The target is a SnoaL-like domain-containing protein from Bacillota: MLTKLPQPVDAFFHAANGPDPDAFIANFTNNAILIDGAHEYSGINAIKEWSETDVFAAKVKYEVTNTVQRNQEIVVTARVDGNFDKTGLPDPLMLDHHFIIKEGKISRLTVQISKTSN

The starting design is an 87-residue helical minibinder: QSIPDMIIYYKYQLNMIRNRIDRAMKQGAEPETAEKLEEQLDEVEEVLKELLENASEEERRELKQLLRWIRELMRQLDWYIERWELQ

Predicted complex (target, then binder):
Amino acid sequence: MLTKLPQPVDAFFHAANGPDPDAFIANFTNNAILIDGAHEYSGINAIKEWSETDVFAAKVKYEVTNTVQRNQEIVVTARVDGNFDKTGLPDPLMLDHHFIIKEGKISRLTVQISKTSN
Amino acid sequence: QSIPDMIIYYKYQLNMIRNRIDRAMKQGAEPETAEKLEEQLDEVEEVLKELLENASEEERRELKQLLRWIRELMRQLDWYIERWELQ
Repeated sequence: MLTKLPQPVDAFFHAANGPDPDAFIANFTNNAILIDGAHEYSGINAIKEWSETDVFAAKVKYEVTNTVQRNQEIVVTARVDGNFDKTGLPDPLMLDHHFIIKEGKISRLTVQISKTSN
Repeated sequence: QSIPDMIIYYKYQLNMIRNRIDRAMKQGAEPETAEKLEEQLDEVEEVLKELLENASEEERRELKQLLRWIRELMRQLDWYIERWELQ
């Protein structure tokens, strides 16, 4: 487990938890790509719109539990809570965040469910 | 990812899409926004239908519940778009 996250990744979670939408979006490159399930959000404007509903309006809070660096990817596992129906979801809900950093900013973020088995 | 893991993930995803729908309606969003949300639901529906092909009996039941939920959200968006024209 990494004890310190790269600056834009650490800033991402701090801004999301704040909440601080301007600080949140500042961590992405202009051409960044977010992949969240079946949906791809290309560019900072699309990612900002995603965050307004899926992070900030839903009052999502992240609790980082694990960080692994794999080659050029940083994978952060976080407990995710917020204003959404928890029926049928695991408690806690754990999501993996795969970050690719370019020029000190997030160029790609892929969100996936954390695997529950080895 | 396994089918059970994908069911969990898409339950979460549908909750987030529902929150996006609720926010759009409360803010009086234009029909184009609602149509984009319908596109998001179509994409999830397509994935869930593909998962049915290899699902166990229990997994099929859960997938069908999610598909029913998608259709309910679709009807809500259709209703919203129709009412927008009356404003």

The site combines a hydrophobic patch, formed by the target's F84, L89, P90, L93, L95 and I113, with a more polar border that includes D36, H39, T53, D54 and D85. The binder lays its first helix across this surface, while its second helix reaches the target's H39. All structures here are modelled, and every effect on binding is a computational judgment of the predicted interface, not a measurement. Each round mutates the parent, meaning the best design so far.

## Round 1

I8→K, Y12→Q, M16→L and R23→W together are predicted to weaken binding greatly. In the parent, the binder's I8 rests on target P90 and I113, Y12 covers target F84, L93 and L95, M16 meets target D54 and F84, and R23 lies against target T53. The variant has no reliable pose. Putting polar side chains on the hydrophobic patch is a plausible cause, though no mutation is isolated.

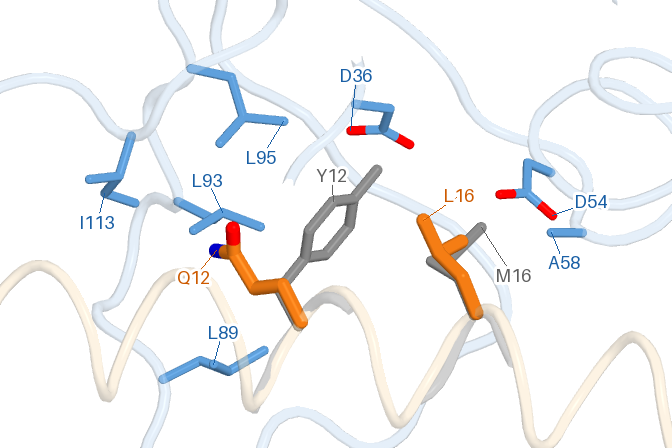
Y12→Q and M16→L laid onto the parent's pose near target D54, L89, L93 and L95, with old side chains gray, new ones orange and target residues blue. In every panel, a dashed line is a polar contact in that particular model; the text counts only contacts that most of the models share.

## Round 2

D5→Q, N15→I, M16→N and R23→W give what is expected to be a weaker binder, with an uncertain placement. The binder's D5 only grazes the target, but N15 hydrogen-bonds to the backbone of target D85. Isoleucine cannot make that side-chain bond, and asparagine at 16 offers target F84 less nonpolar surface than methionine. Either change could contribute.

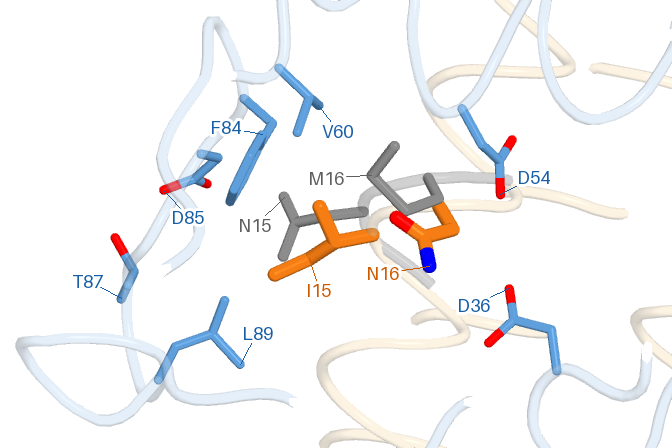
N15→I and M16→N with target D54, F84 and D85.

## Round 3

Q40→I, in the second helix, is predicted to strengthen binding greatly. The glutamine hydrogen-bonds to target Y41 and, through its backbone, to target H39. Isoleucine loses these bonds and simply leans against H39. Meanwhile the binder's D5, Y9 and Y10 gain contact with target I113, V111 and G37, respectively. A compact nonpolar residue here may let the first helix seat better. This variant becomes the parent.

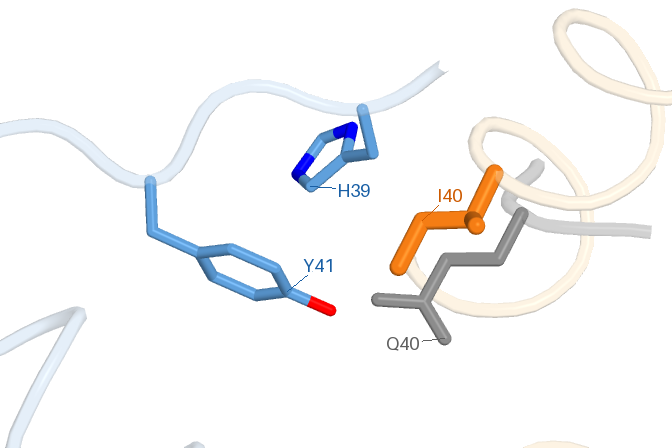
Q40→I with target H39 and Y41.

## Round 4

R20→K is computed to leave binding essentially unchanged. Like arginine, the lysine hydrogen-bonds to target Y41 and lies along target T53, and it adds a salt bridge to target D54. Either long, positive side chain seems to suit this spot, and the extra bridge brings no clear gain. The parent keeps R20.

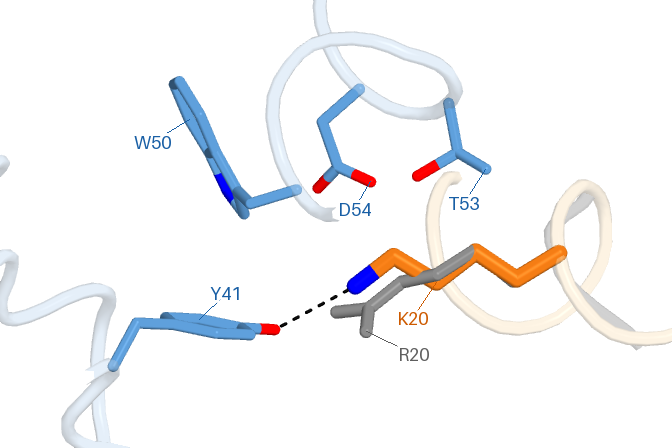
R20→K with target Y41, T53 and D54.

## Round 5

Combining Q1→N, K11→Y, N15→L and R20→Y is computed to be highly unfavorable. The parent's Q1 and N15 bond to the target backbone at I113 and D85, R20 bonds to target Y41, and K11 just brushes target G88 and L89. No dependable pose emerges for the variant. Disturbing several polar anchors at once may be the problem.

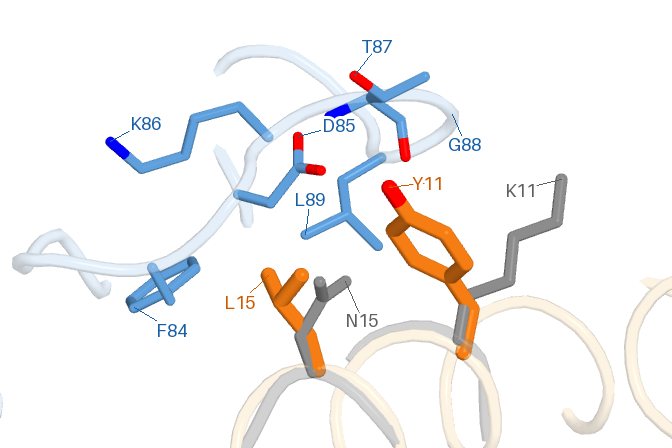
N15→L and K11→Y overlaid on the parent's pose, near target F84, D85, G88 and L89.

## Round 6

With M6→E, N15→A and I40→Q, binding is predicted to weaken. Binder position 6 has no lasting target contact before or after. A15 still touches target D85 but loses the hydrogen bond, while Q40 regains its backbone bond to target H39. The binder's Q13 gains contacts around target G37 to H39, but Q1 and Y10 lose their bonds to the target backbone. The result agrees with round 3 in favoring I40, although N15→A may share the cost.

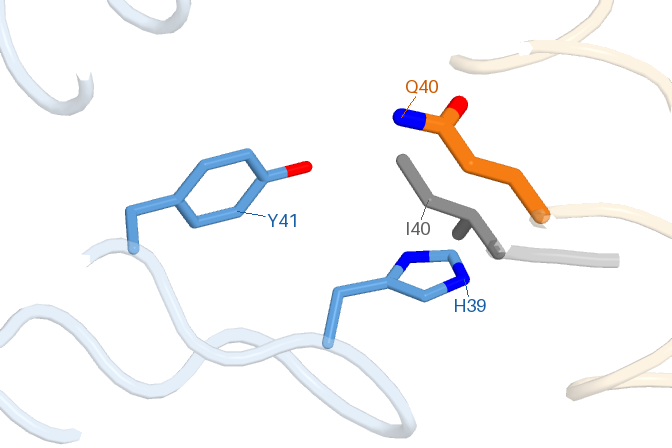
I40→Q with target H39 and Y41.

## Round 7

The variant carrying Y12→F, R20→F and E43→W is expected to be a much weaker binder. F12 keeps the tyrosine's hydrophobic contacts and also reaches target V80. F20 lies against target E52, T53 and A57 without the bond to target Y41, and W43 covers target A38 and H39 without the bond to H39. Elsewhere some contacts form, but the binder's Q13 and N19 lose their bonds to the target backbone. Placing aromatic rings on the polar border is the likelier source of the penalty.

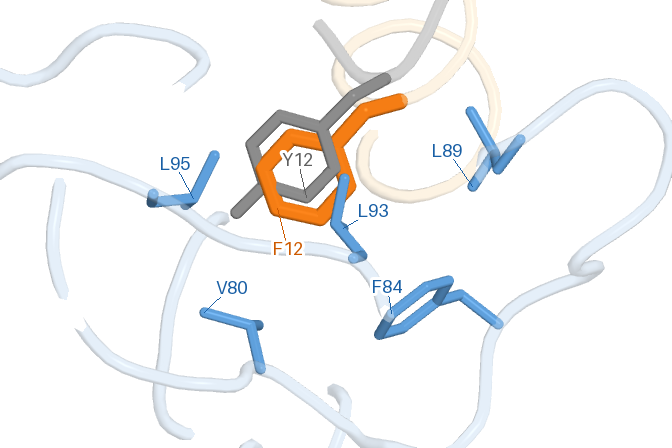
Y12→F with target V80, F84, L89, L93 and L95.

## Round 8

D5→E, Y12→F and E39→K are computed to be favorable as a set. The binder's E5 touches target I113 as D5 does, F12 retains target F84, L89, L93 and L95, and binder position 39 stays off the interface. The contacts therefore do not explain the gain. Dropping a hydroxyl could suit the nonpolar patch, and F12 now seems unlikely to be the main liability in round 7. All three mutations carry forward.

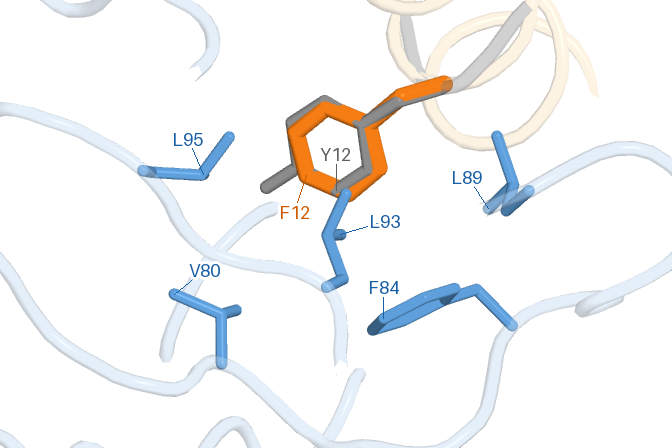
Y12→F among target F84, L89, L93 and L95.

## Round 9

Y9→V, K11→T and F12→L are predicted to weaken binding. The binder's Y9 hydrogen-bonds to target D36 and spans target G37, L95 and V111 to I113, whereas valine reaches only I113. T11 settles against target G88 and L89, and L12 keeps the phenylalanine's partners. The binder's Y10 also loses its bond to target A38, while Q13 gains one there. Reduced coverage at position 9 is the most evident explanation.

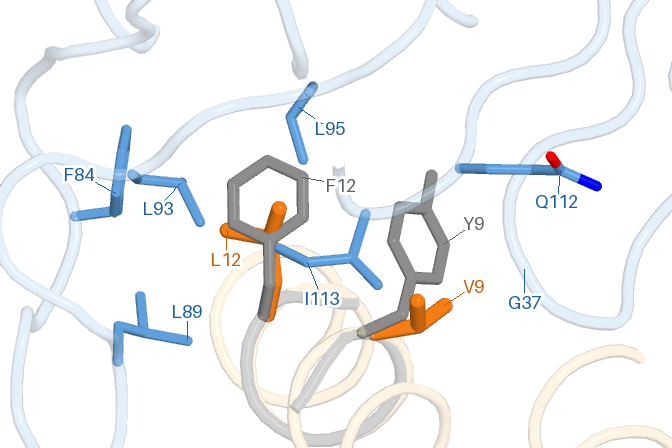
Y9→V and F12→L with target G37, F84, L89, L95 and I113.

## Round 10

Y9→F, K11→L, R20→K and L37→I yield what is expected to be a stronger binder. F9 gives up the bond to target D36 but still covers target G37, L95, Q112 and I113, and the binder's Q13 now bonds to D36. L11 fits against target G88 and L89, which lysine only skims. K20 bonds to target T53 in place of Y41 and forms a salt bridge with target D54, while I37 makes no steady contact.

Farther off, the binder's K36 pairs with target E49 and R23 meets target T53, though Q1, E5 and I8 lose some contact with target Q112 and I113. Since R20→K alone is neutral in round 4, the more hydrophobic residues at 9 and 11 are plausible contributors. The whole set passes into the new parent.

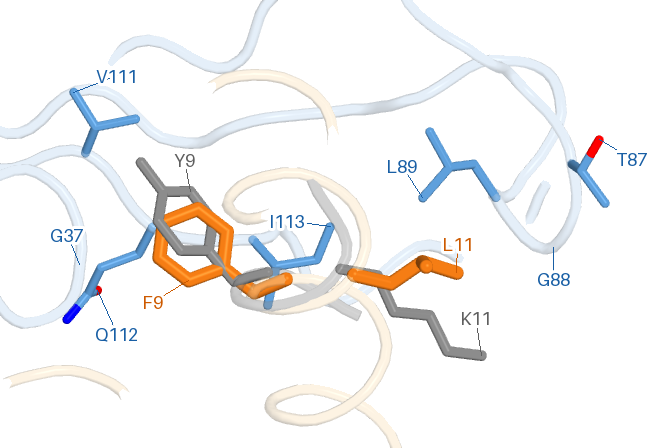
Y9→F and K11→L with target G37, G88, L89, Q112 and I113.

## Round 11

For F12→Y, N15→R, K20→F and K36→L, the prediction is a large weakening of binding. The variant cannot be placed with confidence. Earlier parents accommodate Y12, so suspicion falls more on the others, which remove the salt bridges to target D54 and E49 and replace the asparagine bonded to target D85.

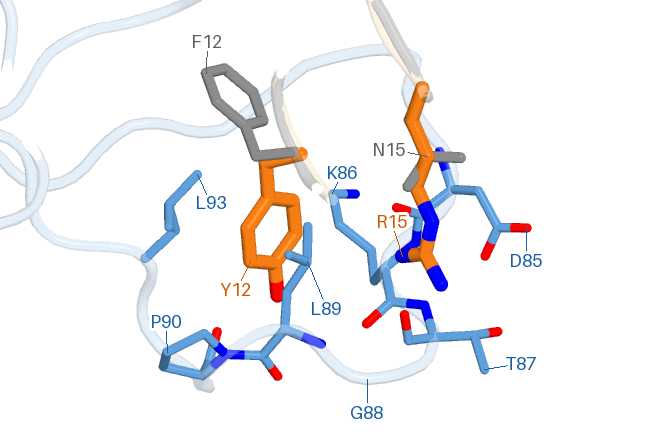
F12→Y and N15→R laid onto the parent's pose near target D85, L89 and L93.

## Round 12

F9→N, F12→W, M16→G and K20→L are computed to be strongly unfavorable, and no convincing pose remains. These mutations run along the binding face of the first helix. Asparagine and glycine would remove nonpolar surface from target L95, I113 and F84, tryptophan may crowd the patch, and leucine cannot pair with target D54. Their separate effects are unknown.

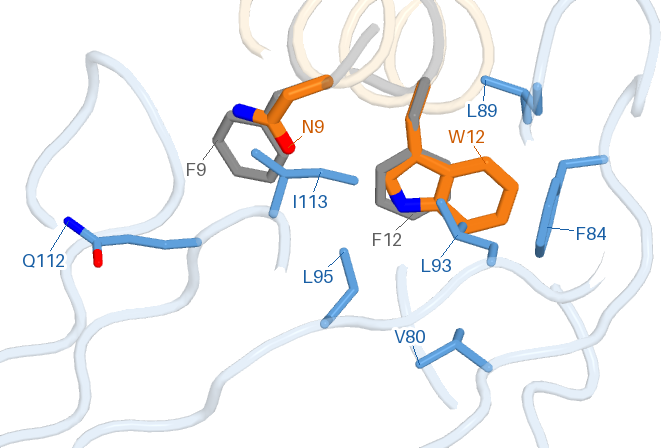
F12→W and F9→N superimposed on the parent's pose, near target F84, L93, L95 and I113.

## Round 13

After E5→D, I8→A, R18→Q and E43→N, the design is expected to be a far weaker binder. In the parent, E5 touches target K115, I8 rests on target P90, R18 forms a salt bridge with target D85, and E43 bonds to target H39. Every replacement is shorter, and the pose becomes unreliable, which suggests that these peripheral contacts matter collectively.

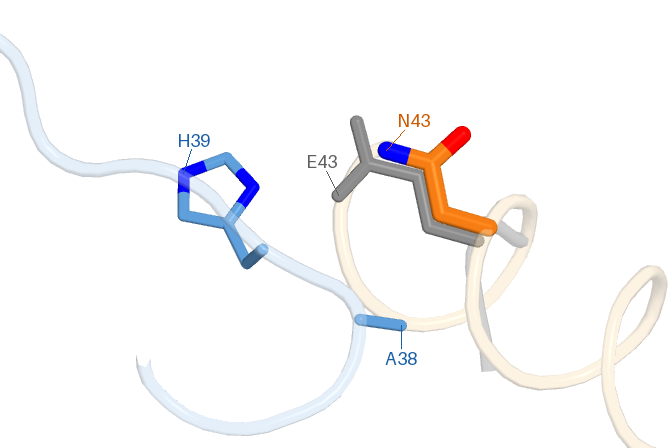
E43→N laid onto the parent's pose beside target A38 and H39.

## Round 14

L11→P, F12→Q, K20→V and I40→R are predicted to weaken binding severely, leaving no trustworthy pose. Proline probably distorts the first helix beside target G88 and L89, and glutamine is a poor match for the hydrophobic patch. The binder also loses its charge near target D54 and its compact residue against target H39. Any of these could be responsible.

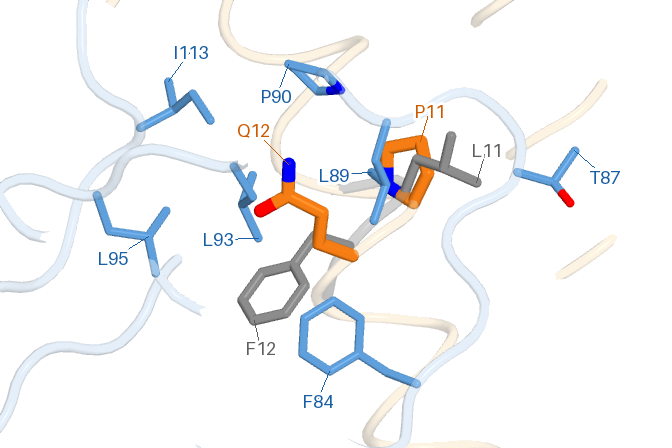
F12→Q and L11→P overlaid on the parent's pose, near target F84, L89, L93 and L95.

## Round 15

On its own, L11→E is computed to be unfavorable. Glutamate still touches target G88 and L89, and the binder's I8 even regains target I113. With so little change in contacts, the cost probably lies in chemistry, since leucine matches this uncharged stretch of loop better than a carboxylate does.

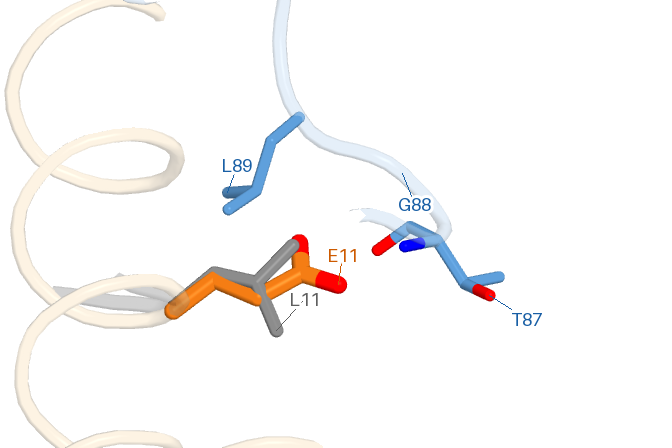
L11→E with target T87, G88 and L89.

## Round 16

F12→G, K20→A, E43→N and Q65→G produce what is expected to be a much weaker binder, without a credible pose. The binder's Q65, in the third helix, has no steady target contact. The other mutations remove the ring over the hydrophobic patch, the salt bridge to target D54 and the glutamate bonded to target H39. The glycines may also destabilize their helices.

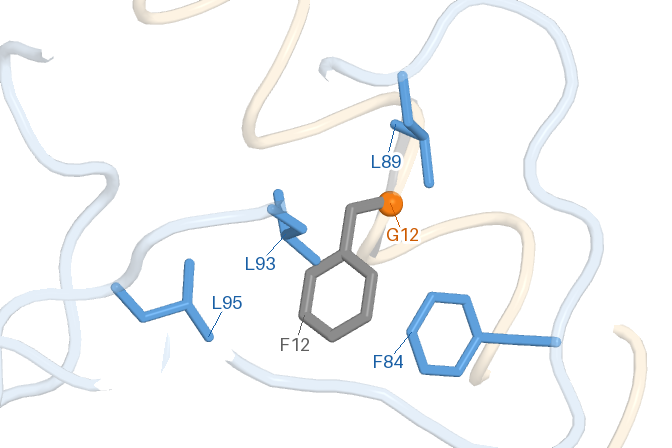
F12→G laid onto the parent's pose near target F84, L89, L93 and L95.

## Round 17

N15→D alone is predicted to weaken binding greatly. The parent's N15 hydrogen-bonds to the backbone of target D85, while the variant has no well-defined pose. Aspartate is nearly the same size, but it lacks the amide donor and brings a negative charge close to D85. Every replacement tried here comes in a weaker-scoring design, which suggests that this spot calls for asparagine's particular reach and hydrogen bonding.

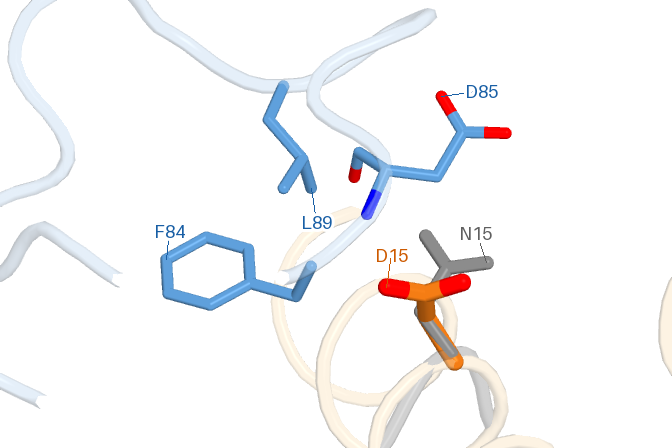
N15→D superimposed on the parent's pose beside target F84, D85 and L89.

## What the target wants

The best design overall comes from round 10 and is predicted to bind far more strongly than the start, with a confidently modelled interface. It carries D5→E, Y9→F, K11→L, Y12→F, R20→K, L37→I, E39→K and Q40→I.

Its sequence is: QSIPEMIIFYLFQLNMIRNKIDRAMKQGAEPETAEKIEKILDEVEEVLKELLENASEEERRELKQLLRWIRELMRQLDWYIERWELQ

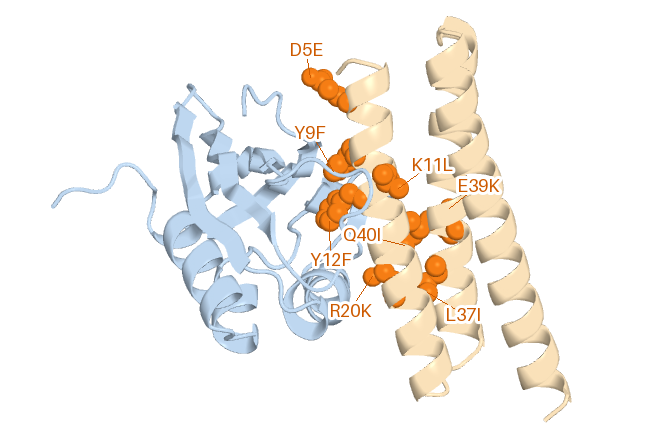
The final complex, with the target pale blue, the binder pale orange and side chains that differ from the start as orange spheres.

The predictions favor a first helix with a hydrophobic face. Phenylalanines at binder positions 9 and 12 cover the target from I113 across L95 to F84, supported by I8, L11 and M16. On the second helix, they favor isoleucine over glutamine at 40, against target H39. The evidence is most direct at 11, 15 and 40, where single mutations change the outcome.

Around that core, the predictions favor polar partners, above all the binder's N15 for the backbone of target D85. Lysine or arginine suits position 20 near target T53 and D54. The best design also pairs its Q13, R18, K36 and E43 with target D36, D85, E49 and H39, though these are never tested singly.

The clearest things to avoid are acidic residues at binder positions 11 and 15. Combined mutations also argue against small or strongly polar residues at 9, 12 and 16, nonpolar replacements at 20, and glycine or proline within the binding helix.